The most distinctive residue at this site is an arginine that sits on a strand among glutamates and an aspartate, so a binder has to meet both charges at close quarters. The target is a bacterial ArsR family transcriptional regulator, and the binder is an antibody Fv. All structures and binding effects described here are computed, and none has been measured.

Target: MTTVDERQEIDIERLYRLCKALASPVRIEIVRFVSQHPRCIANEILLHLPDEIARAQSTLSQHLKILCAAGVLEAEPDGAATCYRLHQEQLEWLREQLGALVV

Starting design: VH: EVQLVQSGAEVKKPGESLKISCKGSGYTFKYHDIGWVRQMPGKGLEWMGIIDPYASDTRYSPSFQGQVTISADKSITTAYLQWSSLKASDTAMYYCARTQNPQGWVLAYWGQGTLVTVSS VL: DIVMTQTPLSSPVTLGQPASISCRSSQSLEDKEGNNYLSWLQQRPGQPPRLLIYKASERASGVPDRFSGSGAGTDFTLKISRVEAEDVGVYYCMQAFYYPRTFGGGTKVEIK

Predicted complex (target, then binder):
Amino acid sequence: MTTVDERQEIDIERLYRLCKALASPVRIEIVRFVSQHPRCIANEILLHLPDEIARAQSTLSQHLKILCAAGVLEAEPDGAATCYRLHQEQLEWLREQLGALVV
Amino acid sequence: EVQLVQSGAEVKKPGESLKISCKGSGYTFKYHDIGWVRQMPGKGLEWMGIIDPYASDTRYSPSFQGQVTISADKSITTAYLQWSSLKASDTAMYYCARTQNPQGWVLAYWGQGTLVTVSS
Amino acid sequence: DIVMTQTPLSSPVTLGQPASISCRSSQSLEDKEGNNYLSWLQQRPGQPPRLLIYKASERASGVPDRFSGSGAGTDFTLKISRVEAEDVGVYYCMQAFYYPRTFGGGTKVEIK
């Protein structure tokens, strides 16, 4: 592993987008739940979240859009419902990039 | 290049167990789903189920739930389809197929097939 | 389960002439954003299936442009503008909007 300041250009835009998507306690909790329950649906996520976080369905839908657009989650249809799971390759890439920032 | 190489043809008797394999290469195995498809002699294609090798998470067609086991071993980049007790009606060609990212539902790469014959 | 109905069952075609295959699903395969979760597969004699078309109209890599897909919702069509000898085989549609994923019954394309 080479440090960022010595030998490699990192894809700063990609790193920025992933970090920005995860800069929310609510979105971190969503990611933790999806990690433990692959192919879960939005209603299952909603039921897991504390009531004060989960009071608006539209708010959860917006969080899921942010996570999917950044490539943190993958969405897959199952009829009227959407199933979610982690984008494992992207999260592994993120983990490696964060490691590369550490001197 | 992406390749899925399946284990060889099998001739079995009813009641015997069987585990057939699908070895992936040319890509990072754990990041892509593997589906299994049955084709009975002279018939069409039937979707059996799919596995996410990273999570060991499976989804079965109701017609195959409890009839087969789909599994994967990431360390040897291999997916499996397994019967505990074969029936003559299990005689068929079995294909594995890998999904295409970002279309995680598209069966884009196919193995060569494994012919399973179950007869007395 | 979603029923996928293909017509015709068999399509004998003279070399160089067009072929058209229909696939109808018992429910819409279109999401709120207009994506259609339908694939077309080709199975040549003695070979595994091969992806031709995904998202109803997108050609997979290496697929000749004489193959085209169209349709939305419940009605989909695969067209071969000029059939060649290597196009002989069985063609399947597959839906992936609902679990379980389901295939059409197949359409055999053969040379007259």

Numbering runs sequentially along each chain and follows no antibody scheme. That arginine is target Arg85, and its acidic neighbours are Glu74, Glu76 and Asp78. The site also takes in Pro77 and Gly79, a loop bearing Pro38 and Arg39, and a helix presenting Gln88, Glu89 and Glu92. The heavy chain faces the arginines and the helix, while the light chain covers the stretch from Glu76 to Gly79.

## Candidate 1: CDR-H1 and CDR-L3

With heavy-chain Asp33→Gln / light-chain Phe97→Met, the modelled interaction gets weaker than in the starting design. Asp33 forms salt bridges with target Arg39 and Arg85, while Phe97 lies against target Pro77 and Gly79. The mutant cannot be placed reliably on the target. Losing the charge is a plausible cause, but this pair cannot separate the mutations.

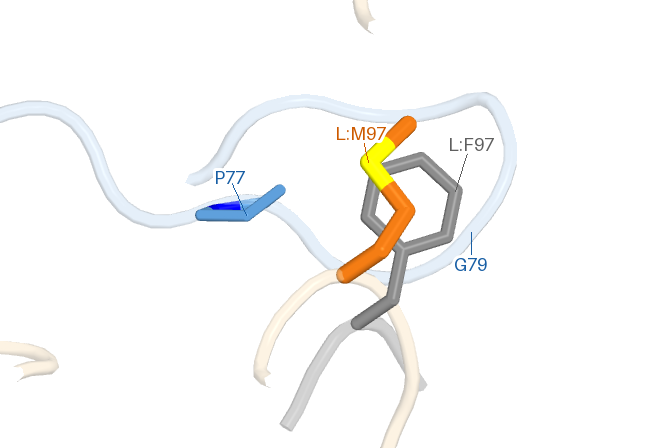
Light-chain Phe97→Met is shown with the old side chain in gray, the new one in orange, and target Pro77 and Gly79 in blue. The close-ups each come from a single predicted structure, whose polar contacts are dashed; the text counts only contacts that most of the models share.

## Candidate 2: light-chain 97

Light-chain Phe97→Gln is predicted to be harmless, leaving the design about level with the start. The ring's packing goes, but the backbone hydrogen bond to target Gly79 survives, and the new amide also bonds to that backbone. Nearby, light-chain Tyr99 trades its backbone hydrogen bond with target Asp78 for a hydrogen bond to Arg39. Polar contacts seem to make up for the ring, but with no net gain, Phe97 stays.

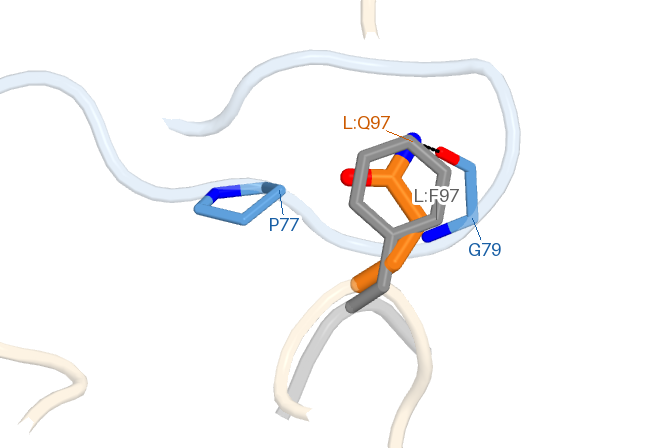
Light-chain Phe97→Gln is shown beside target Pro77 and Gly79.

## Candidate 3: heavy-chain 59

Heavy-chain Arg59→Ala weakens the modelled interaction. In the starting design, this CDR-H2 arginine forms a salt bridge with target Asp78. Alanine has neither the charge nor the reach, which may be why no dependable pose emerges.

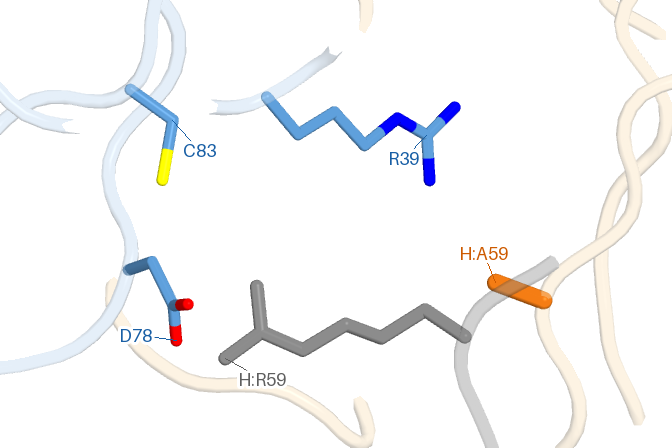
Heavy-chain Arg59→Ala is shown with target Arg39, Asp78 and Cys83.

## Candidate 4: heavy-chain 54

Heavy-chain Tyr54→Thr is predicted to be harmful. The tyrosine extends from CDR-H2 to the target helix, resting on Gln88 and hydrogen bonding to Gln88 and Glu92. The mutant's placement is uncertain, but threonine probably holds its hydroxyl too close to the backbone to do the same job.

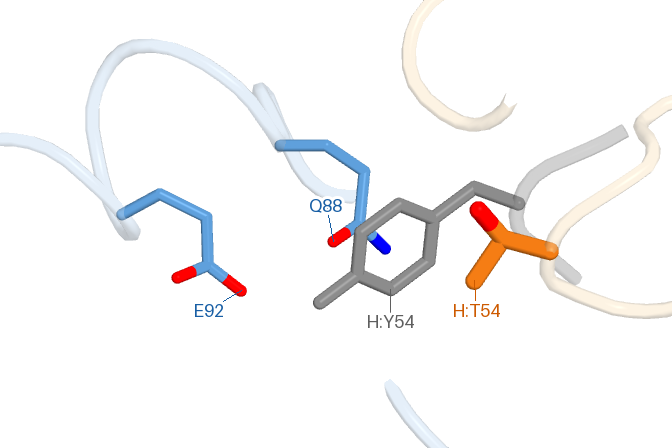
Heavy-chain Tyr54→Thr is shown with target Gln88 and Glu92.

## Candidate 5: CDR-H2 and CDR-L1

The pair heavy-chain Asp57→Leu / light-chain Tyr37→Asn makes the modelled interaction weaker, so the start remains the best design so far. Asp57 pairs with target Arg39, and Tyr37 leans on target Pro77. Leucine removes the charge, asparagine removes the ring, and no convincing complex results. Either loss could be responsible.

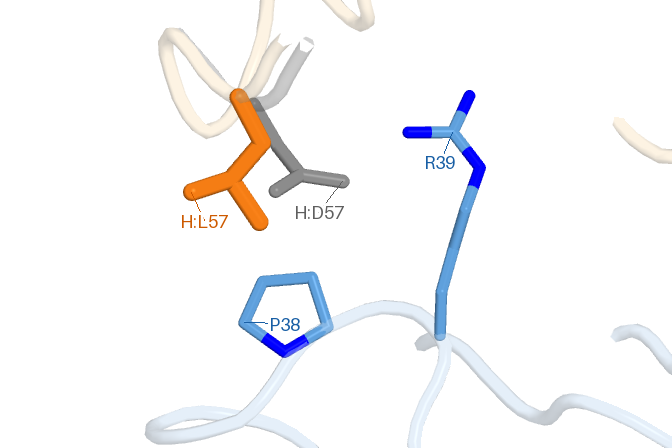
Heavy-chain Asp57→Leu, laid onto the earlier design's pose, is shown near target Pro38 and Arg39.

## Candidate 6: heavy-chain 104

With heavy-chain Gly104→Arg, the modelled interaction gets stronger. The CDR-H3 glycine only grazes target Arg85, whereas arginine lies along that side chain and forms a salt bridge with target Glu74. Heavy-chain Ala55 also settles against target Pro38.

The mutation brings like charges together, but arginines can stack when a carboxylate is close by, and the new pairing and packing appear to outweigh the repulsion. Arg104 is carried forward in the best design so far.

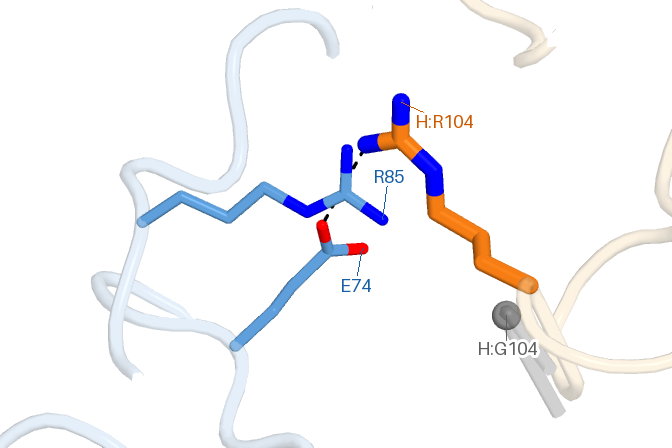
Heavy-chain Gly104→Arg is shown with target Glu74 and Arg85.

## Candidate 7: heavy-chain 59

Heavy-chain Arg59→Trp is predicted to be very harmful. In the best design so far, Arg59 pairs with target Asp78 and also lies against target Arg39, despite their shared charge. Tryptophan offers a flat surface but is neutral and bulky, and it may not fit where a flexible side chain does. No trustworthy pose is available to check this.

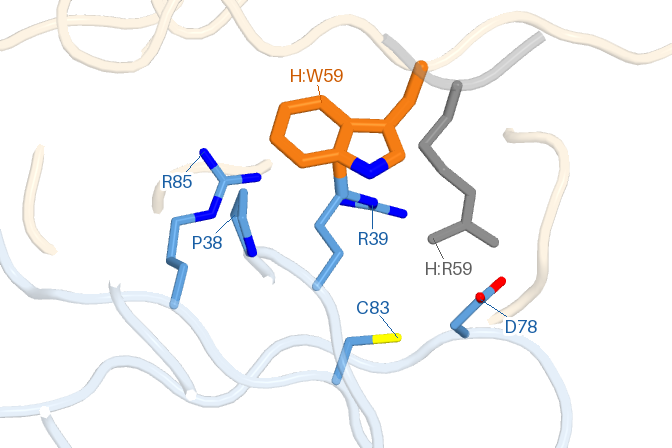
Heavy-chain Arg59→Trp is shown among target Pro38, Arg39, Asp78, Cys83 and Arg85.

## Candidate 8: heavy-chain 54

After heavy-chain Tyr54→Lys, the modelled interaction is far weaker. The tyrosine both presses against and hydrogen bonds to target Gln88 and Glu92. Lysine could in principle pair with that glutamate, yet the mutant has no well-defined pose, suggesting that complementary charge is no substitute for the ring.

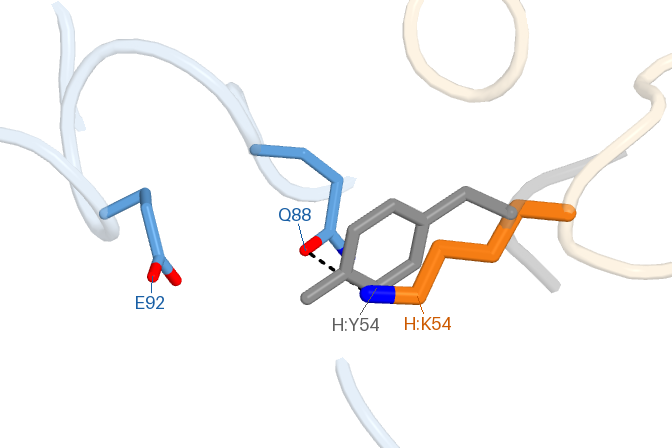
Heavy-chain Tyr54→Lys is shown beside target Gln88 and Glu92.

## Candidate 9: heavy-chain 33

On its own, heavy-chain Asp33→Gln greatly weakens the modelled interaction. The aspartate engages target Arg39 and Arg85 together. A neutral amide cannot form those salt bridges, and the Fv no longer finds a reliable position. The charge probably matters most, though glutamine is also longer, and the same loss may well have hurt candidate 1.

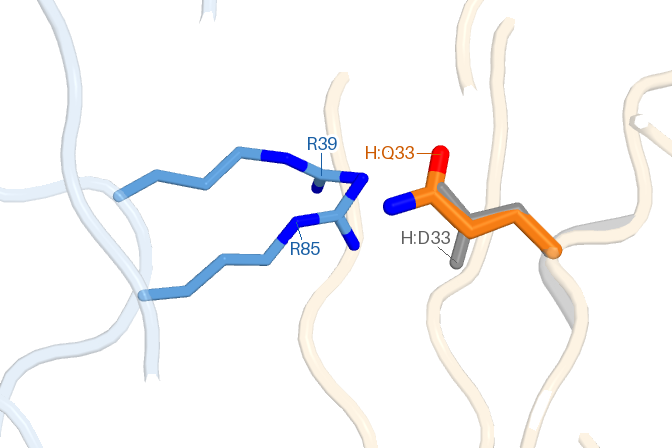
Heavy-chain Asp33→Gln, laid onto the earlier design's pose, is shown with target Arg39 and Arg85.

## Candidate 10: heavy-chain 31

Heavy-chain Tyr31→Gln is predicted to be severely harmful. This CDR-H1 tyrosine spreads across Gln88, Glu89 and Glu92 on the target helix and hydrogen bonds to Glu92. The mutant's contacts are unresolved. Since glutamine can still make hydrogen bonds, the broad aromatic face is the likelier loss.

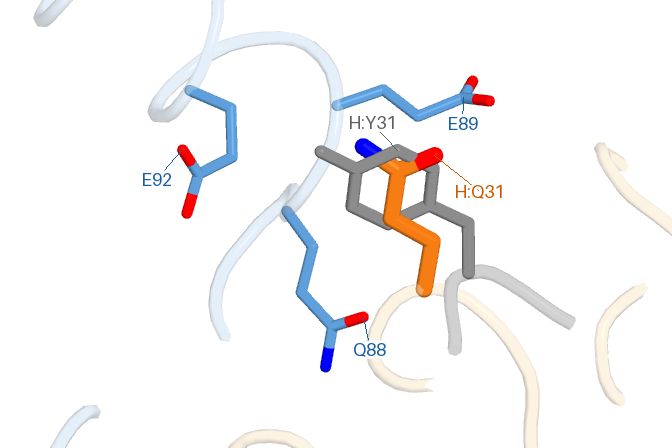
Heavy-chain Tyr31→Gln is shown with target Gln88, Glu89 and Glu92.

## Candidate 11: heavy-chain 59

Heavy-chain Arg59→Gln leaves the modelled interaction much weaker. Glutamine is polar and flexible, but it cannot form the salt bridge to target Asp78 and has less surface to lay against Arg39. It yields no credible pose. With small, aromatic and polar replacements all doing poorly, the position seems to favor arginine's combination of length, shape and charge.

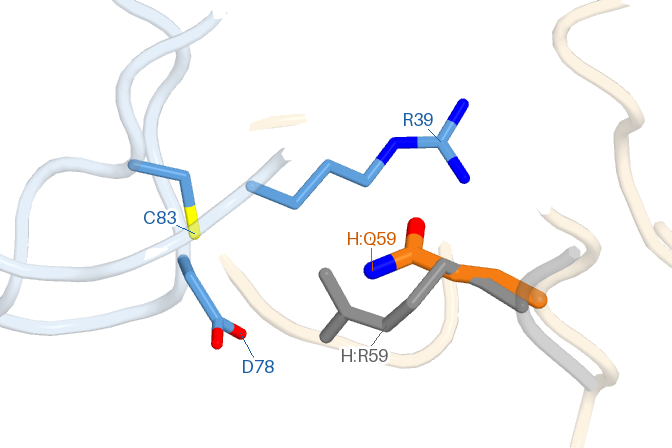
Heavy-chain Arg59→Gln is shown near target Arg39, Asp78 and Cys83.

## Candidate 12: light-chain 96 and 98

Together, light-chain Ala96→Pro / Tyr98→Gln are predicted to be helpful. Locally, little changes: residue 96 still only brushes target Pro77, and residue 98 still sits against target Gly79. Elsewhere, heavy-chain Trp105 comes to rest on target Glu76, and heavy-chain Arg59 loses its salt bridge to target Asp78, so that bridge may not be all the arginine contributes.

Proline might stiffen CDR-L3, but the contacts do not clearly explain the gain, and this candidate alone credits neither mutation. Both are carried forward.

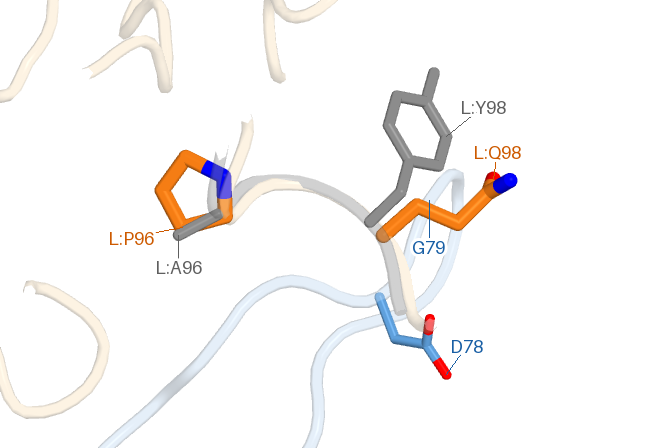
Light-chain Ala96→Pro / Tyr98→Gln are shown with target Asp78 and Gly79.

## Candidate 13: heavy-chain 54

With heavy-chain Tyr54→Asp, the modelled interaction gets weaker. Aspartate still touches target Gln88 and now hydrogen bonds to it, but the tyrosine's bond to target Glu92 is gone. That glutamate also loses its salt bridge with heavy-chain Lys30 and its hydrogen bond with heavy-chain Tyr31, perhaps because the new carboxylate repels it. Threonine and lysine also do poorly here, so the missing ring is the likely common factor.

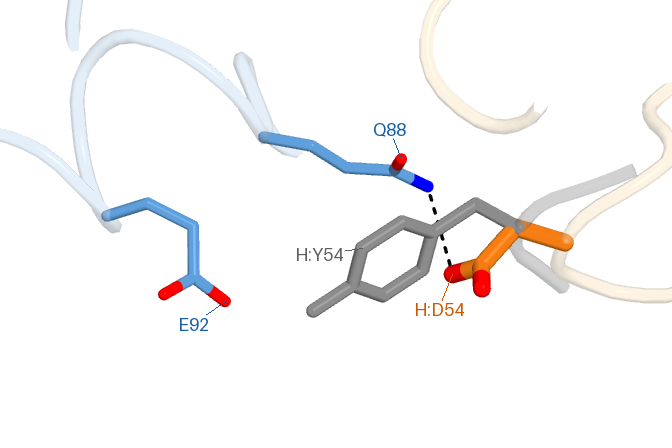
Heavy-chain Tyr54→Asp is shown with target Gln88 and Glu92.

## Candidate 14: light-chain 98

Light-chain Gln98→Tyr, which restores the tyrosine while keeping Pro96, is predicted to be harmful. Either side chain contacts target Gly79. With tyrosine, heavy-chain Arg59 regains its bridge to target Asp78 and heavy-chain Arg104 adds packing against target Glu74, but light-chain Tyr99 loses its backbone hydrogen bond with Asp78.

This isolates a benefit of Gln98, at least alongside Pro96, and the glutamine stays. It may seat the loop better, though such mixed contact changes leave the reason open.

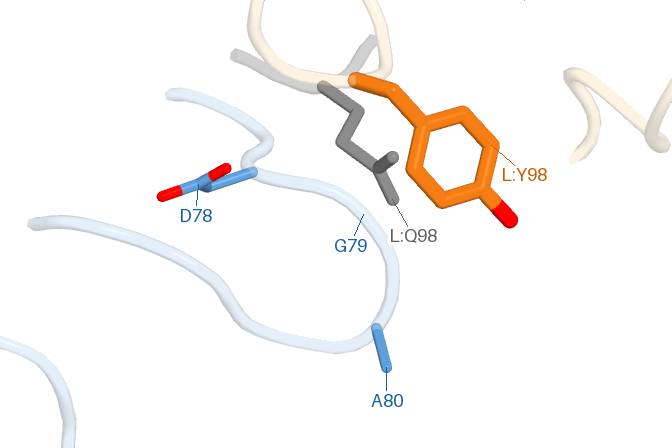
Light-chain Gln98→Tyr is shown beside target Asp78, Gly79 and Ala80.

## Candidate 15: CDR-H3 and CDR-L1

Combining heavy-chain Arg104→Asp / light-chain Tyr37→Leu makes the modelled interaction far weaker. Aspartate might suit target Arg85, but it replaces the partner of target Glu74 with a like charge, while leucine takes the aromatic ring away from target Pro77. The complex is too uncertain to read, and the damage cannot be divided between the mutations.

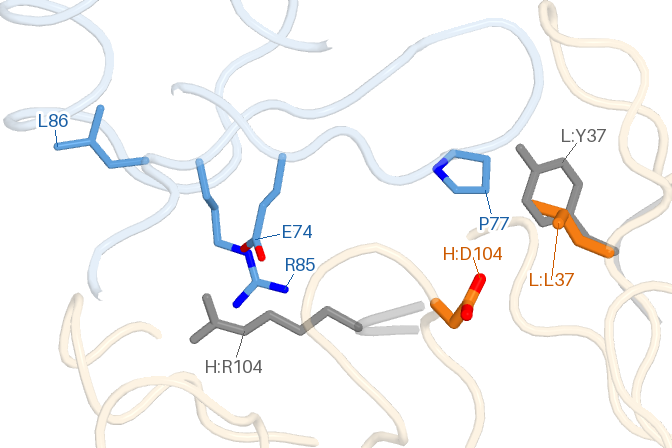
Heavy-chain Arg104→Asp / light-chain Tyr37→Leu, laid onto the earlier design's pose, are shown with target Glu74, Pro77, Arg85 and Leu86.

## Candidate 16: heavy-chain 55

Heavy-chain Ala55→Asn strengthens the modelled interaction and is kept. The CDR-H2 alanine rests against target Pro38, whereas asparagine hardly reaches it, so the contacts do not explain the result. Asparagine often suits tight turns, and an effect on loop shape is one possibility.

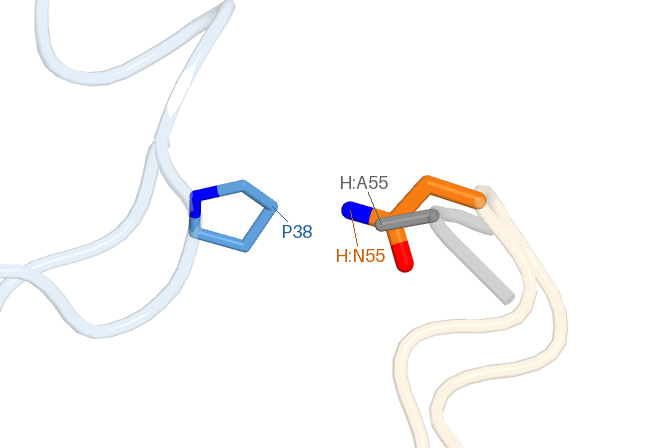
Heavy-chain Ala55→Asn is shown next to target Pro38.

## The resulting design

Candidate 16 is the best overall, carrying heavy-chain Ala55→Asn / Gly104→Arg and light-chain Ala96→Pro / Tyr98→Gln. Its modelled interaction is far stronger than that of the start, although confidence in the predicted interface is only moderate.

Final design: VH: EVQLVQSGAEVKKPGESLKISCKGSGYTFKYHDIGWVRQMPGKGLEWMGIIDPYNSDTRYSPSFQGQVTISADKSITTAYLQWSSLKASDTAMYYCARTQNPQRWVLAYWGQGTLVTVSS VL: DIVMTQTPLSSPVTLGQPASISCRSSQSLEDKEGNNYLSWLQQRPGQPPRLLIYKASERASGVPDRFSGSGAGTDFTLKISRVEAEDVGVYYCMQPFQYPRTFGGGTKVEIK

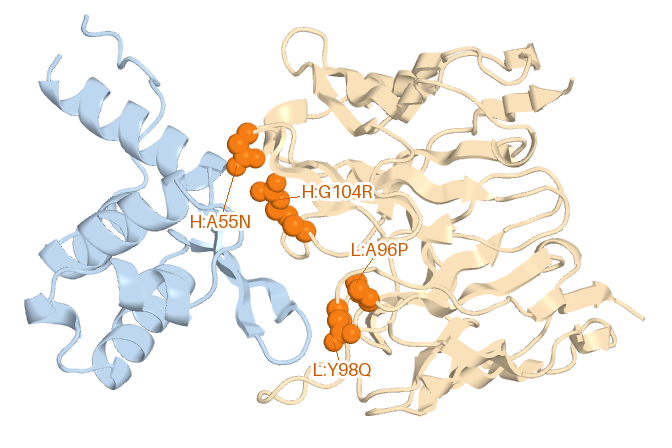
The whole final complex is shown with the target in pale blue, the binder in pale orange, and the side chains that differ from the start as orange spheres.

## What this target wants

The predictions favor a binder that matches the site's charges locally. Target Arg39 and Arg85 are met by heavy-chain aspartates at 33, 52 and 57, of which only Asp33 is tested alone. The target's glutamates take basic partners: heavy-chain Arg104 for Glu74, light-chain Arg101 for Glu76, and heavy-chain Lys30 for Glu92, the last two never varied. Arginine is also favored at heavy-chain 59, although in the final model it lies against target Arg39 without bridging to Asp78.

Against the target helix, the predictions favor tyrosines at heavy-chain 31 and 54, which combine a broad face with a hydrogen-bonding tip. Along target Glu76 to Gly79, light-chain Tyr37 and Tyr99 supply packing, and light-chain 97 accepts phenylalanine or glutamine with its backbone bond to Gly79 intact. Glutamine at light-chain 98, alongside Pro96, and asparagine at heavy-chain 55 are preferred for reasons the contacts leave unclear.

The changes to avoid, on these predictions, are neutralizing heavy-chain Asp33, replacing heavy-chain Arg59, and exchanging either helix-facing tyrosine for a nonaromatic polar or charged side chain, even one whose charge looks complementary.